# Mutations in a minibinder against a tetratricopeptide repeat protein

The target is a tetratricopeptide repeat protein from a Verrucomicrobiota bacterium.

Target sequence: MSTARMAMAANLESMGKADEALTIYQQVASVYPNGFNAPMALLSQVYILKAKNRNEDARKICETVLTQYRTSFWAGEAMQQLRMLKPVTSSTAAPPAGPTVPPMLAVPAAPAPQAPPVPKQPQPAPAPKRP

Starting binder sequence: MKLDKDAIFRVLKRFFKGDDASPEEQNEALSILSKTFDEEIFKKLIEILNPNQLGFLFAIIRFLYRKSKSTDPEAAEFYKKILEEIRKKMASQ

Here is the predicted structure of the unmutated complex.
């Protein structure tokens, strides 16, 4: 059962055997993908991967939990982890002040735009405001 | 509705005995567990869980501990204490 495997993996982690724990978490998530513990197993991998400086892999796992298990308790935790893994890039909290030289330097690629800039502003806020 | 200690304990006890079938019930139990910082409740829970259930509680609390180390140091200290209690119980078996 997956609960016994989760307990074993957590014990291995506490003993410093992170690679063995990671393998068990991966098995729980892959063998029991519809099980209650699948999103927990995925998120437990995140902490191991962060300790190994594999933040991109950790981010992908968080995205998986958010998309595949979004009604799970663990989805809220995945969102927190994702924010912590990307505080620099996601919020533009990076100093947006001028010297922020984007690697592409404004390659917002104005040209080749895929013609449809679809998102028209929702303006025609013709919506009468109920005067 | 506000939950008192006895109600919280009953929810957590039911969760670990494996009678939960509904995902909503399981999510609610985990939410309650993550908001419970009462050492007495966890000590009672630890006393009634069998070894497999206790190991699962350990896994959950360890996850919450690691999450809280960066976000809530007071919660992390609480969870660290609970992990020690779980280990003591496991070692006394």
């Amino acid at each position: 059962m997956s609960t016994a495997r989760m307990a074993m993996a957590a014990n291995l982690e506490s003993m410093g055997k992170a690679d063995e724990a990671l393998t068990i978490y991966q098995q729980v998530a892959s063998v029991y993908p519809n099980g209650f513990n699948a999103p927990m197993a995925l998120l437990s991998q995140v902490y191991i991967l962060k300790a190994k400086n594999r933040n991109e892999d950790a981010r992908k796992i968080c995205e998986t939990v958010l998309t595949q298990y979004r009604t799970s308790f663990w989805a809220g935790e995945a969102m927190q982890q994702l924010r912590m893994l990307k505080p620099v890039t996601s919020s533009t909290a990076a100093p947006p002040a001028g010297p922020t030289v984007p690697p592409m330097l404004a390659v917002p690629a104005a040209p080749a735009p895929q013609a449809p800039p679809v998102p028209k502003q929702p303006q025609p806020a013709p919506a009468p405001k109920r005067p | 509705m506000k939950l008192d200690k006895d109600a919280i304990f009953r929810v957590l006890k039911r969760f670990f005995k494996g009678d939960d079938a509904s995902p909503e019930e399981q999510n609610e139990a985990l939410s309650i567990l993550s908001k419970t910082f009462d050492e007495e409740i966890f000590k009672k829970l630890i006393e009634i869980l069998n070894p497999n259930q206790l190991g699962f509680l350990f896994a959950i609390i360890r996850f919450l501990y690691r999450k809280s180390k960066s976000t809530d140091p007071e919660a992390a200290e609480f969870y660290k204490k609970i992990l020690e209690e779980i280990r003591k119980k496991m070692a006394s078996q």

All structures and outcomes here are computational predictions, and none has been tested in the laboratory.

## Arg62Glu/Lys67Phe

Arg62Glu/Lys67Phe leaves computed binding about level with the starting design, which remains the running best. In binder helix 4, Glu62 gives up arginine's contact with target Glu13. Phe67 trades lysine's salt bridge to target Glu77 and hydrogen bonds to Tyr47 and Gln80 for packing against Val46, Tyr47 and Gln81. The new packing may offset the lost polar contacts.

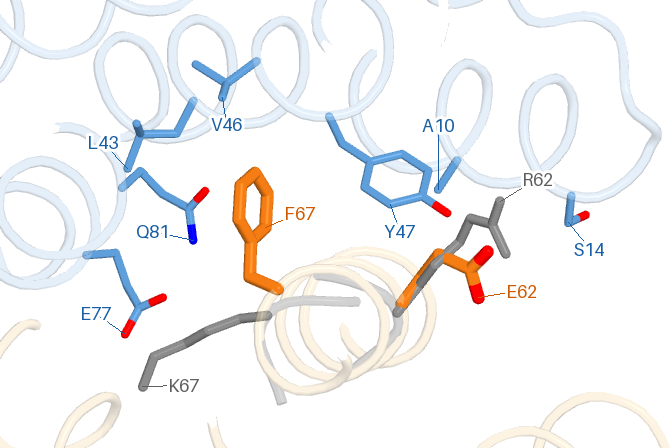
Lys67Phe and Arg62Glu, with old side chains in gray, new ones in orange, and target residues including Ser14, Tyr47 and Glu77 in blue. Here and below, any dashes link polar atoms that lie close in one sampled model; the description keeps to bonds found in a majority of the models.

## Asn27Leu/Phe58Ala/Arg66Ile

Asn27Leu/Phe58Ala/Arg66Ile is a far poorer predicted binder and cannot be placed reliably on the target. In the running best, Asn27 hydrogen-bonds to the target backbone at Thr71 and Phe73, Phe58 rests on target Ala10 and Ser14, and Arg66 pairs with target Glu13. Losing either polar group or the ring could contribute.

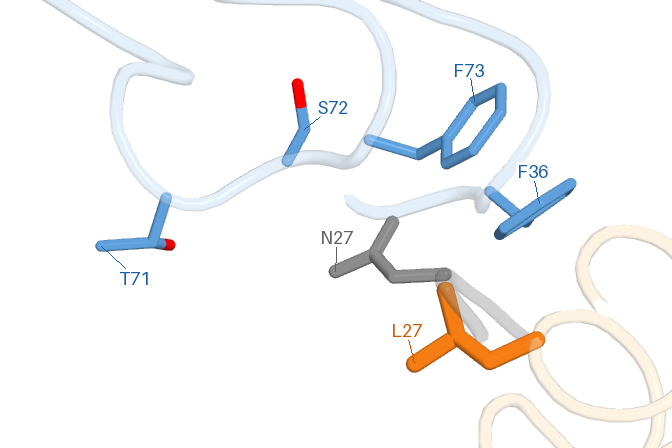
Asn27Leu beside target Phe36, Thr71, Ser72 and Phe73.

## Lys67Glu/Arg87His

Lys67Glu/Arg87His is computed to be roughly neutral and is not kept. Glu67 replaces the salt bridge to target Glu77 with a close approach of like charges, and His87 loses a marginal contact with target Ser14. Binder Arg62 gains hydrogen bonds to target Ser14 and the Ala10 backbone, which may compensate.

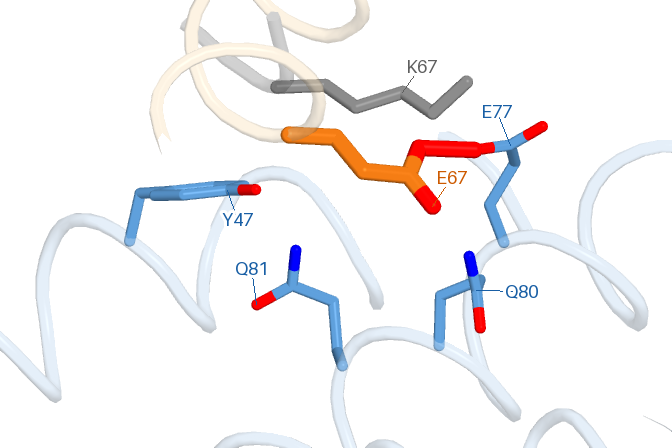
Lys67Glu among target Tyr47, Glu77, Gln80 and Gln81.

## Asn27Ala/Arg62Lys/Ser70Ile

With Asn27Ala/Arg62Lys/Ser70Ile, computed binding goes down and the binder's position becomes uncertain. Alanine cannot reproduce Asn27's hydrogen bonds to the target backbone. That is a plausible cause, since Lys62 keeps its positive charge and Ser70 only grazes target Met84, but the effects are not separated.

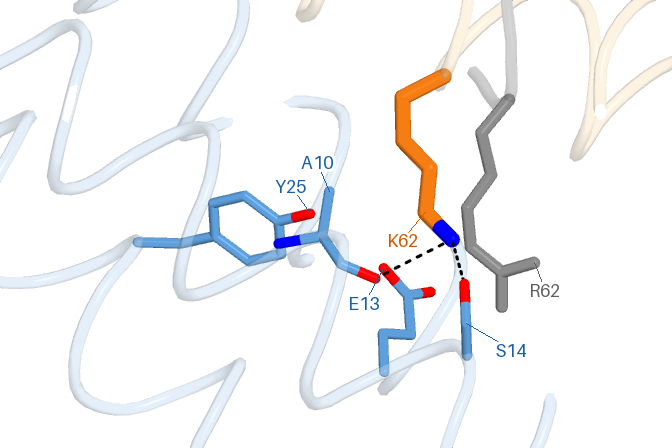
Arg62Lys near target Ala10, Glu13, Ser14 and Tyr25.

## Gly55Ala/Ile60Lys/Arg62Lys

Gly55Ala/Ile60Lys/Arg62Lys is expected to be a much weaker binder, and no dependable complex emerges. In the running best, Ile60 lies against target Met40, a nonpolar partner that probably suits a charged lysine poorly. The added methyl group at binder position 55, near target Ala7, and the change to Lys62 may also matter.

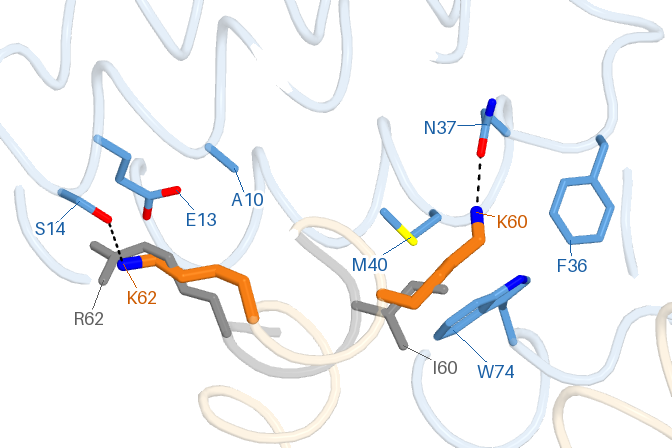
Ile60Lys and Arg62Lys with target Glu13, Phe36, Met40 and Trp74.

## Leu30Val/Ile60Ala

Leu30Val/Ile60Ala is computed to be unfavorable. In binder helix 2, Val30 keeps leucine's contacts with target Phe73 and Trp74 but no longer reaches Phe36. Ala60 only brushes target Met40, and binder Ser34 loses target Phe73. Shortening both side chains appears to leave this hydrophobic surface less well covered.

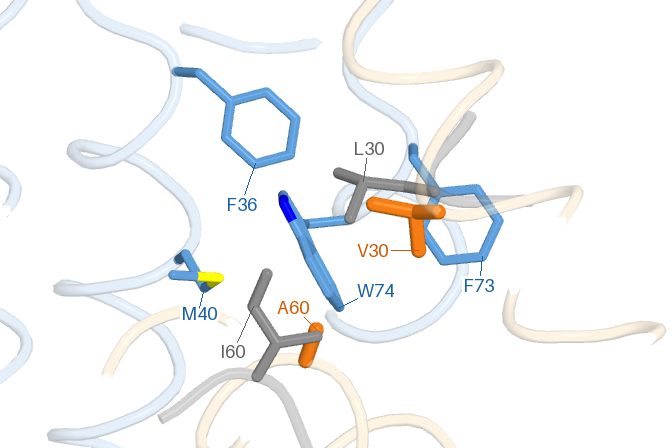
Leu30Val and Ile60Ala with target Phe36, Met40, Phe73 and Trp74.

## Phe63Trp/Arg66His

Phe63Trp/Arg66His is a poorer predicted binder. Trp63 retains phenylalanine's contacts with target Leu43, Tyr47, Trp74 and Glu77, reaches Gln81 and hydrogen-bonds to Glu77. His66 stays against target Tyr47 but lacks the salt bridge to Glu13, and binder Phe56 loses target Met6. The larger ring's extra contacts bring no net gain in this pairing, though either mutation could be responsible.

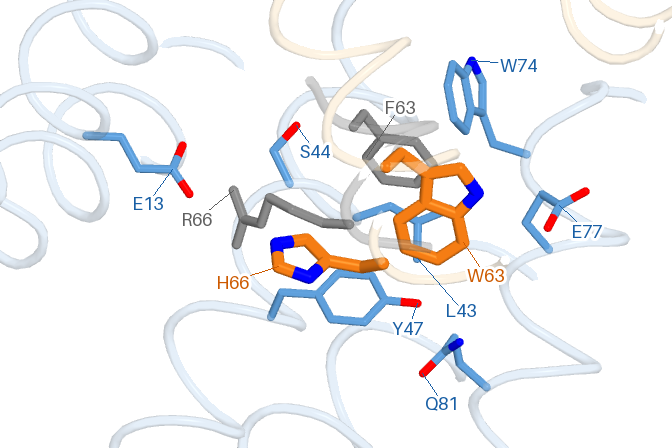
Phe63Trp and Arg66His with target Glu13, Leu43, Tyr47, Trp74 and Glu77.

## Arg62Gln/Arg66Tyr/Ser70Tyr

Computed binding hardly changes with Arg62Gln/Arg66Tyr/Ser70Tyr, so the running best stands. Gln62 hydrogen-bonds to target Glu13 and the Ala10 backbone, Tyr66 lies against target Glu13 and Tyr47, and Tyr70 finds no lasting partner. The Arg66 salt bridge thus seems replaceable.

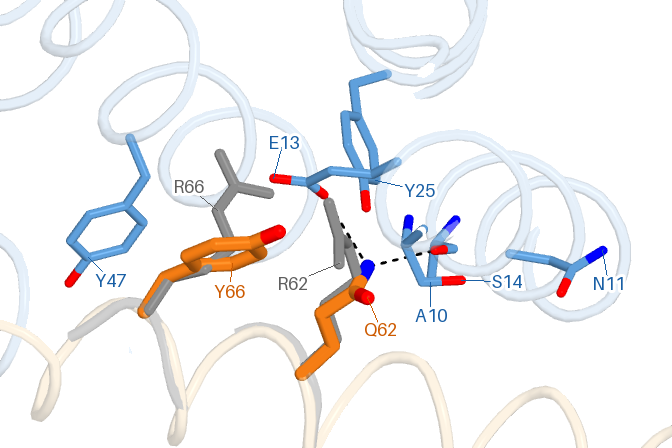
Arg62Gln and Arg66Tyr near target Ala10, Glu13 and Tyr47, with the old binder superposed on the new pose.

## Ala59Met/Arg62His/Lys67His

Ala59Met/Arg62His/Lys67His lowers computed binding. Met59 makes fuller contact than alanine with target Met6 and Met40, and His62 touches target Ala10 instead of Glu13. His67 hydrogen-bonds to target Tyr47, Glu77 and Gln80 but forms no salt bridge. Binder Phe56 loses target Met6 and Asn37, possibly because the nearby methionine crowds it.

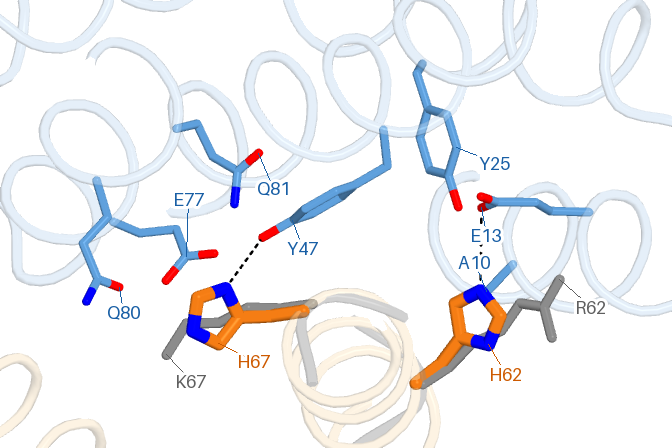
Lys67His and Arg62His near target Ala10, Tyr47 and Glu77, with the old binder overlaid on the new pose.

## Leu30Gln/Arg87His

The Leu30Gln/Arg87His candidate is expected to be a weaker binder, with no well-defined bound arrangement. Leu30 sits among target Phe36, Phe73 and Trp74, where a polar amide is likely a poor substitute. His87 also appears in an earlier neutral candidate, which points toward Gln30 without proving it responsible.

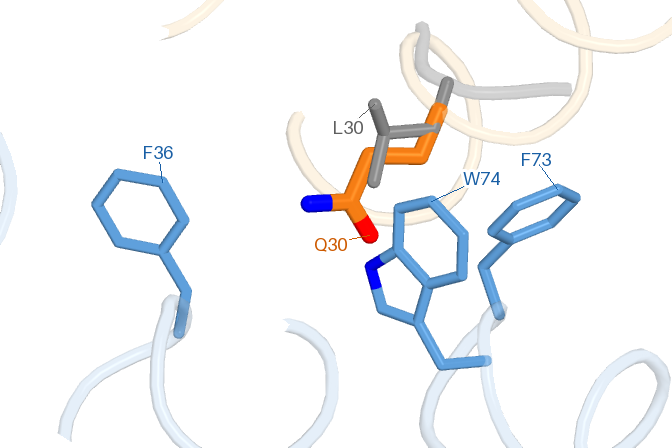
Leu30Gln beside target Phe36, Phe73 and Trp74.

## Ala21Pro/Gln26Phe/Leu30Val

Ala21Pro/Gln26Phe/Leu30Val is a far better predicted binder and becomes the running best. Where Gln26 contacts only target Phe36, Phe26 spans Phe36, Met40 and Trp74. The new loop residue Pro21 also meets target Phe36, as do binder Asp20 and Pro23, while binder Phe15 loses it. Binder Asn27 gains a hydrogen bond to target Trp74 and gives up the one to Thr71.

Val30 again contacts only target Phe73 and Trp74. The new rings plausibly cover the hydrophobic surface that valine leaves open, although no mutation can be credited alone.

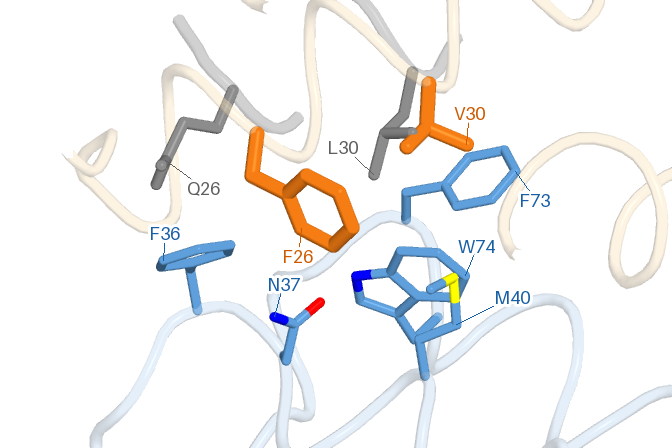
Leu30Val and Gln26Phe with target Phe36, Met40, Phe73 and Trp74.

## Val30Ala/Arg66Met

Computed binding falls steeply with Val30Ala/Arg66Met, and the binder has no reliable placement. Alanine removes the branched group that meets target Phe73 and Trp74, while methionine cannot form Arg66's salt bridge to target Glu13. Since an earlier candidate tolerates losing that bridge, insufficient bulk at position 30 is the likelier explanation.

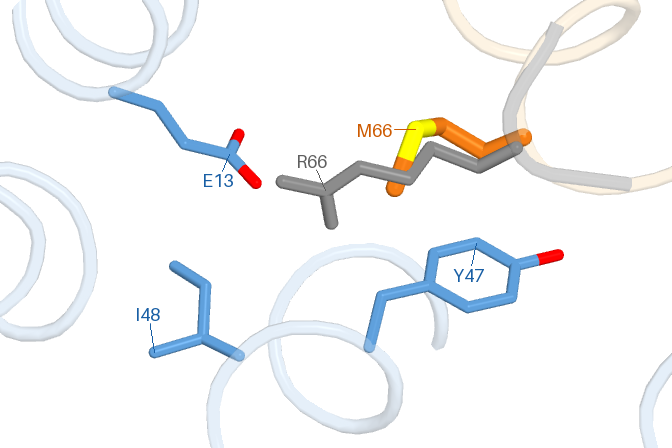
Arg66Met near target Glu13, Tyr47 and Ile48, with the variant superposed on the earlier design's pose.

## Val11Tyr/Arg62Leu

Val11Tyr/Arg62Leu is computed to be favorable, and both mutations carry forward. In the preceding running best, Arg62 contacts target Ala10 and Ser14 and forms a salt bridge with Glu13. Leu62 lies against Ala10 and Glu13, suggesting that nonpolar packing is sufficient here. Neither valine nor tyrosine at binder position 11 touches the target consistently, so contacts do not explain any contribution from that site.

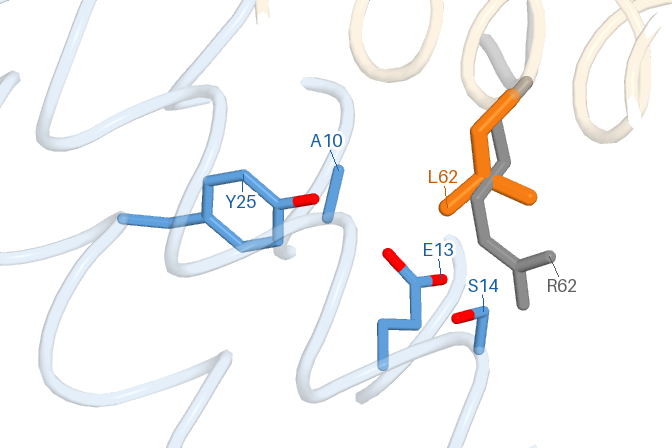
Arg62Leu beside target Ala10, Glu13, Ser14 and Tyr25.

## Pro23Phe/Ala59Ile

Pro23Phe/Ala59Ile gives a much poorer predicted binder. Phe23 extends beyond proline's partner, target Phe36, to Asn34, Gly35, Pro39 and Tyr69, while Ile59 still meets target Met6. However, the binder shifts: its Asn27 leaves target Trp74 for the backbone of Thr71 and Phe73, and its Phe56 loses target Met6. The added bulk may push the helices out of a better fit.

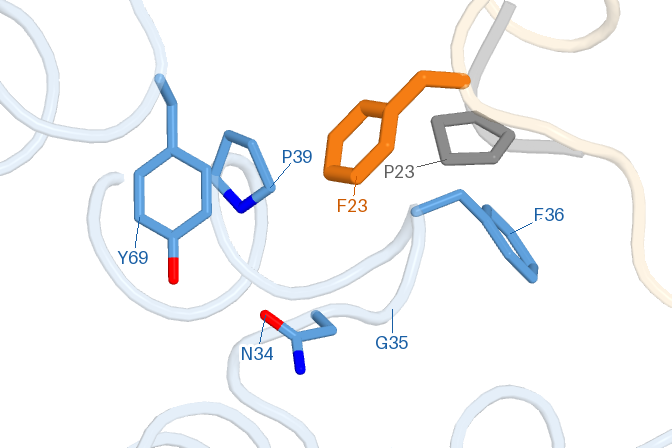
Pro23Phe among target Asn34, Gly35, Phe36, Pro39 and Tyr69.

## Phe26Arg/Phe58Tyr

Phe26Arg/Phe58Tyr is computed to be strongly unfavorable, leaving the complex poorly defined. Arginine puts a charge where Phe26 fits against target Phe36, Met40 and Trp74, which probably disrupts this hydrophobic cluster. A cost from Tyr58's hydroxyl, at the site facing target Ala10 and Ser14, cannot be excluded.

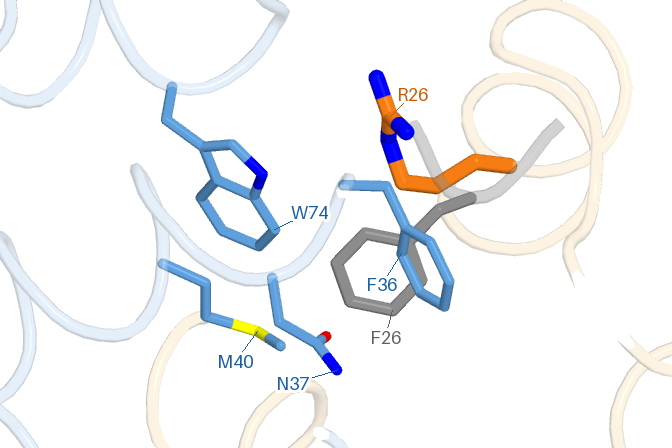
Phe26Arg with target Phe36, Asn37, Met40 and Trp74.

## Asp20Glu/Pro21Glu

With Asp20Glu/Pro21Glu, the design is expected to be a weaker binder. Both original loop residues rest against target Phe36, whereas Glu20 makes no persistent contact and Glu21 only skims the ring. Flexible, charged side chains and the loss of proline's rigidity may loosen the loop.

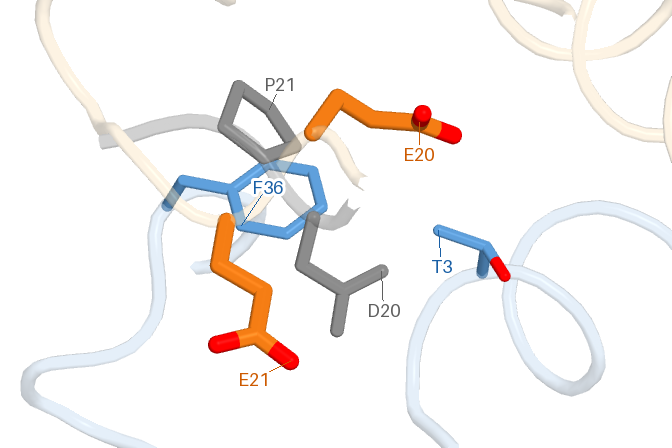
Asp20Glu and Pro21Glu with target Thr3 and Phe36, the old binder overlaid on the new pose.

## Asn27Ser/Arg66Ala

Computed binding goes up with Asn27Ser/Arg66Ala, which becomes the running best. Ser27 keeps the hydrogen bond to target Trp74 with less bulk, and Ala66 still touches target Tyr47 despite losing the salt bridge to Glu13. Binder Lys67 regains its salt bridge to target Glu77, while binder Pro23 and Phe56 lose target Phe36 and Met6, respectively. Smaller side chains may let the helices settle better, but the contacts do not clearly explain the gain.

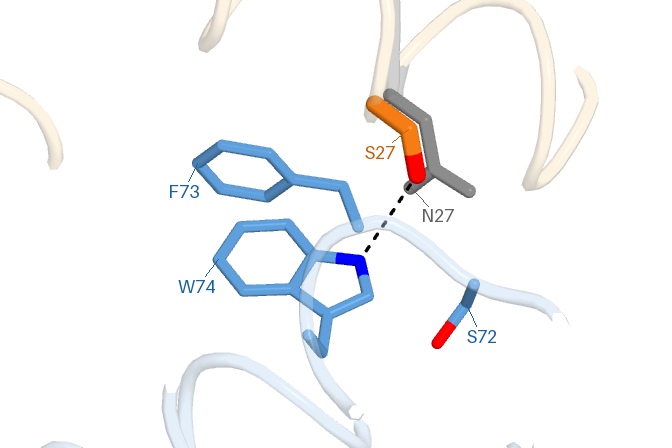
Asn27Ser beside target Ser72, Phe73 and Trp74.

## Phe26Val/Ala59Glu/Phe63His

Phe26Val/Ala59Glu/Phe63His is a far poorer predicted binder and has no trustworthy bound structure. Valine removes the ring that spans target Phe36, Met40 and Trp74, and histidine is smaller and more polar than the Phe63 that contacts target Met40, Leu43, Tyr47 and Trp74. Glu59 adds a charge at the site facing target Met6. Each could undermine the nonpolar center of the interface.

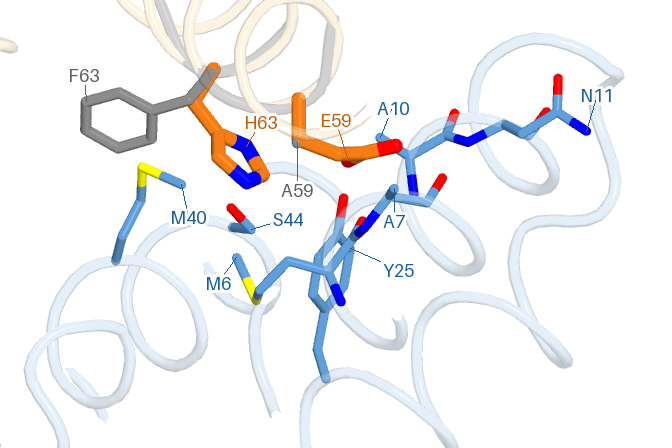
Phe63His and Ala59Glu near target Met6, Ala10, Met40 and Ser44, with the variant placed on the earlier design's pose.

## Val30Leu/Ile60Lys

Val30Leu/Ile60Lys sends computed binding sharply down, and the binder's placement is again uncertain. Leucine fits at position 30 in the starting design, although it might crowd the newer Phe26. Lys60 is the stronger suspect, because both candidates that put this charge opposite target Met40 fare very poorly.

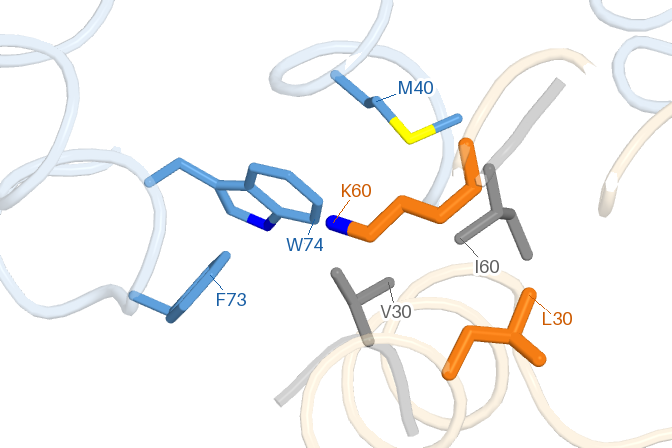
Val30Leu and Ile60Lys near target Met40, Phe73 and Trp74, with the variant overlaid on the earlier design's pose.

## The final design and what the target favors

The best design overall is the Asn27Ser/Arg66Ala candidate, which in full carries Val11Tyr/Ala21Pro/Gln26Phe/Asn27Ser/Leu30Val/Arg62Leu/Arg66Ala. It is a far better predicted binder than the starting design, and its interface is modelled with confidence.

Final binder sequence: MKLDKDAIFRYLKRFFKGDDPSPEEFSEAVSILSKTFDEEIFKKLIEILNPNQLGFLFAIILFLYAKSKSTDPEAAEFYKKILEEIRKKMASQ

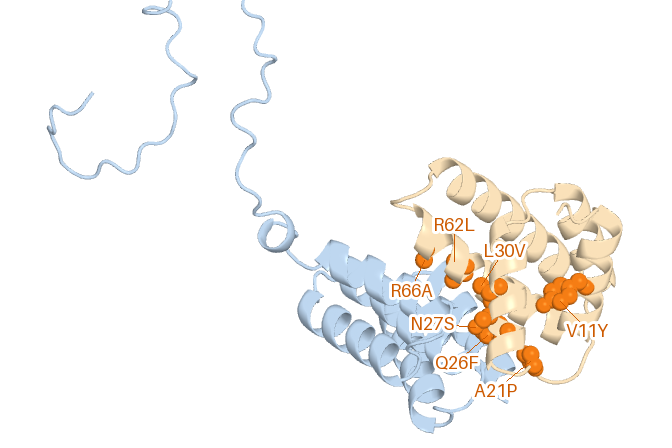
The final complex, with the target in pale blue, the binder in pale orange and side chains that differ from the start as orange spheres.

The predictions favor close hydrophobic coverage of target Phe36, Met40, Phe73 and Trp74. On the binder, this means an aromatic ring at position 26, medium-sized aliphatic side chains at 30 and 60, phenylalanine at 63, and the Asp20 and Pro21 loop against target Phe36. A small polar residue at binder position 27 supplies a hydrogen bond to target Trp74.

Along binder helix 4, the favored design keeps Phe56, Phe58 and a small Ala59 against the target's first helix, with leucine at 62 and alanine at 66. Salt bridges to target Glu13 appear dispensable. Binder Lys67 pairs with target Glu77, although some candidates replace it without a net predicted cost.

The predictions disfavor candidates that put charge at binder positions 21, 26 or 60, alanine or glutamine at 30, nonpolar residues at 27, or more bulk at 23, 59 or 63, even when that bulk adds contacts. Because every candidate combines mutations, these preferences for individual positions remain inferences.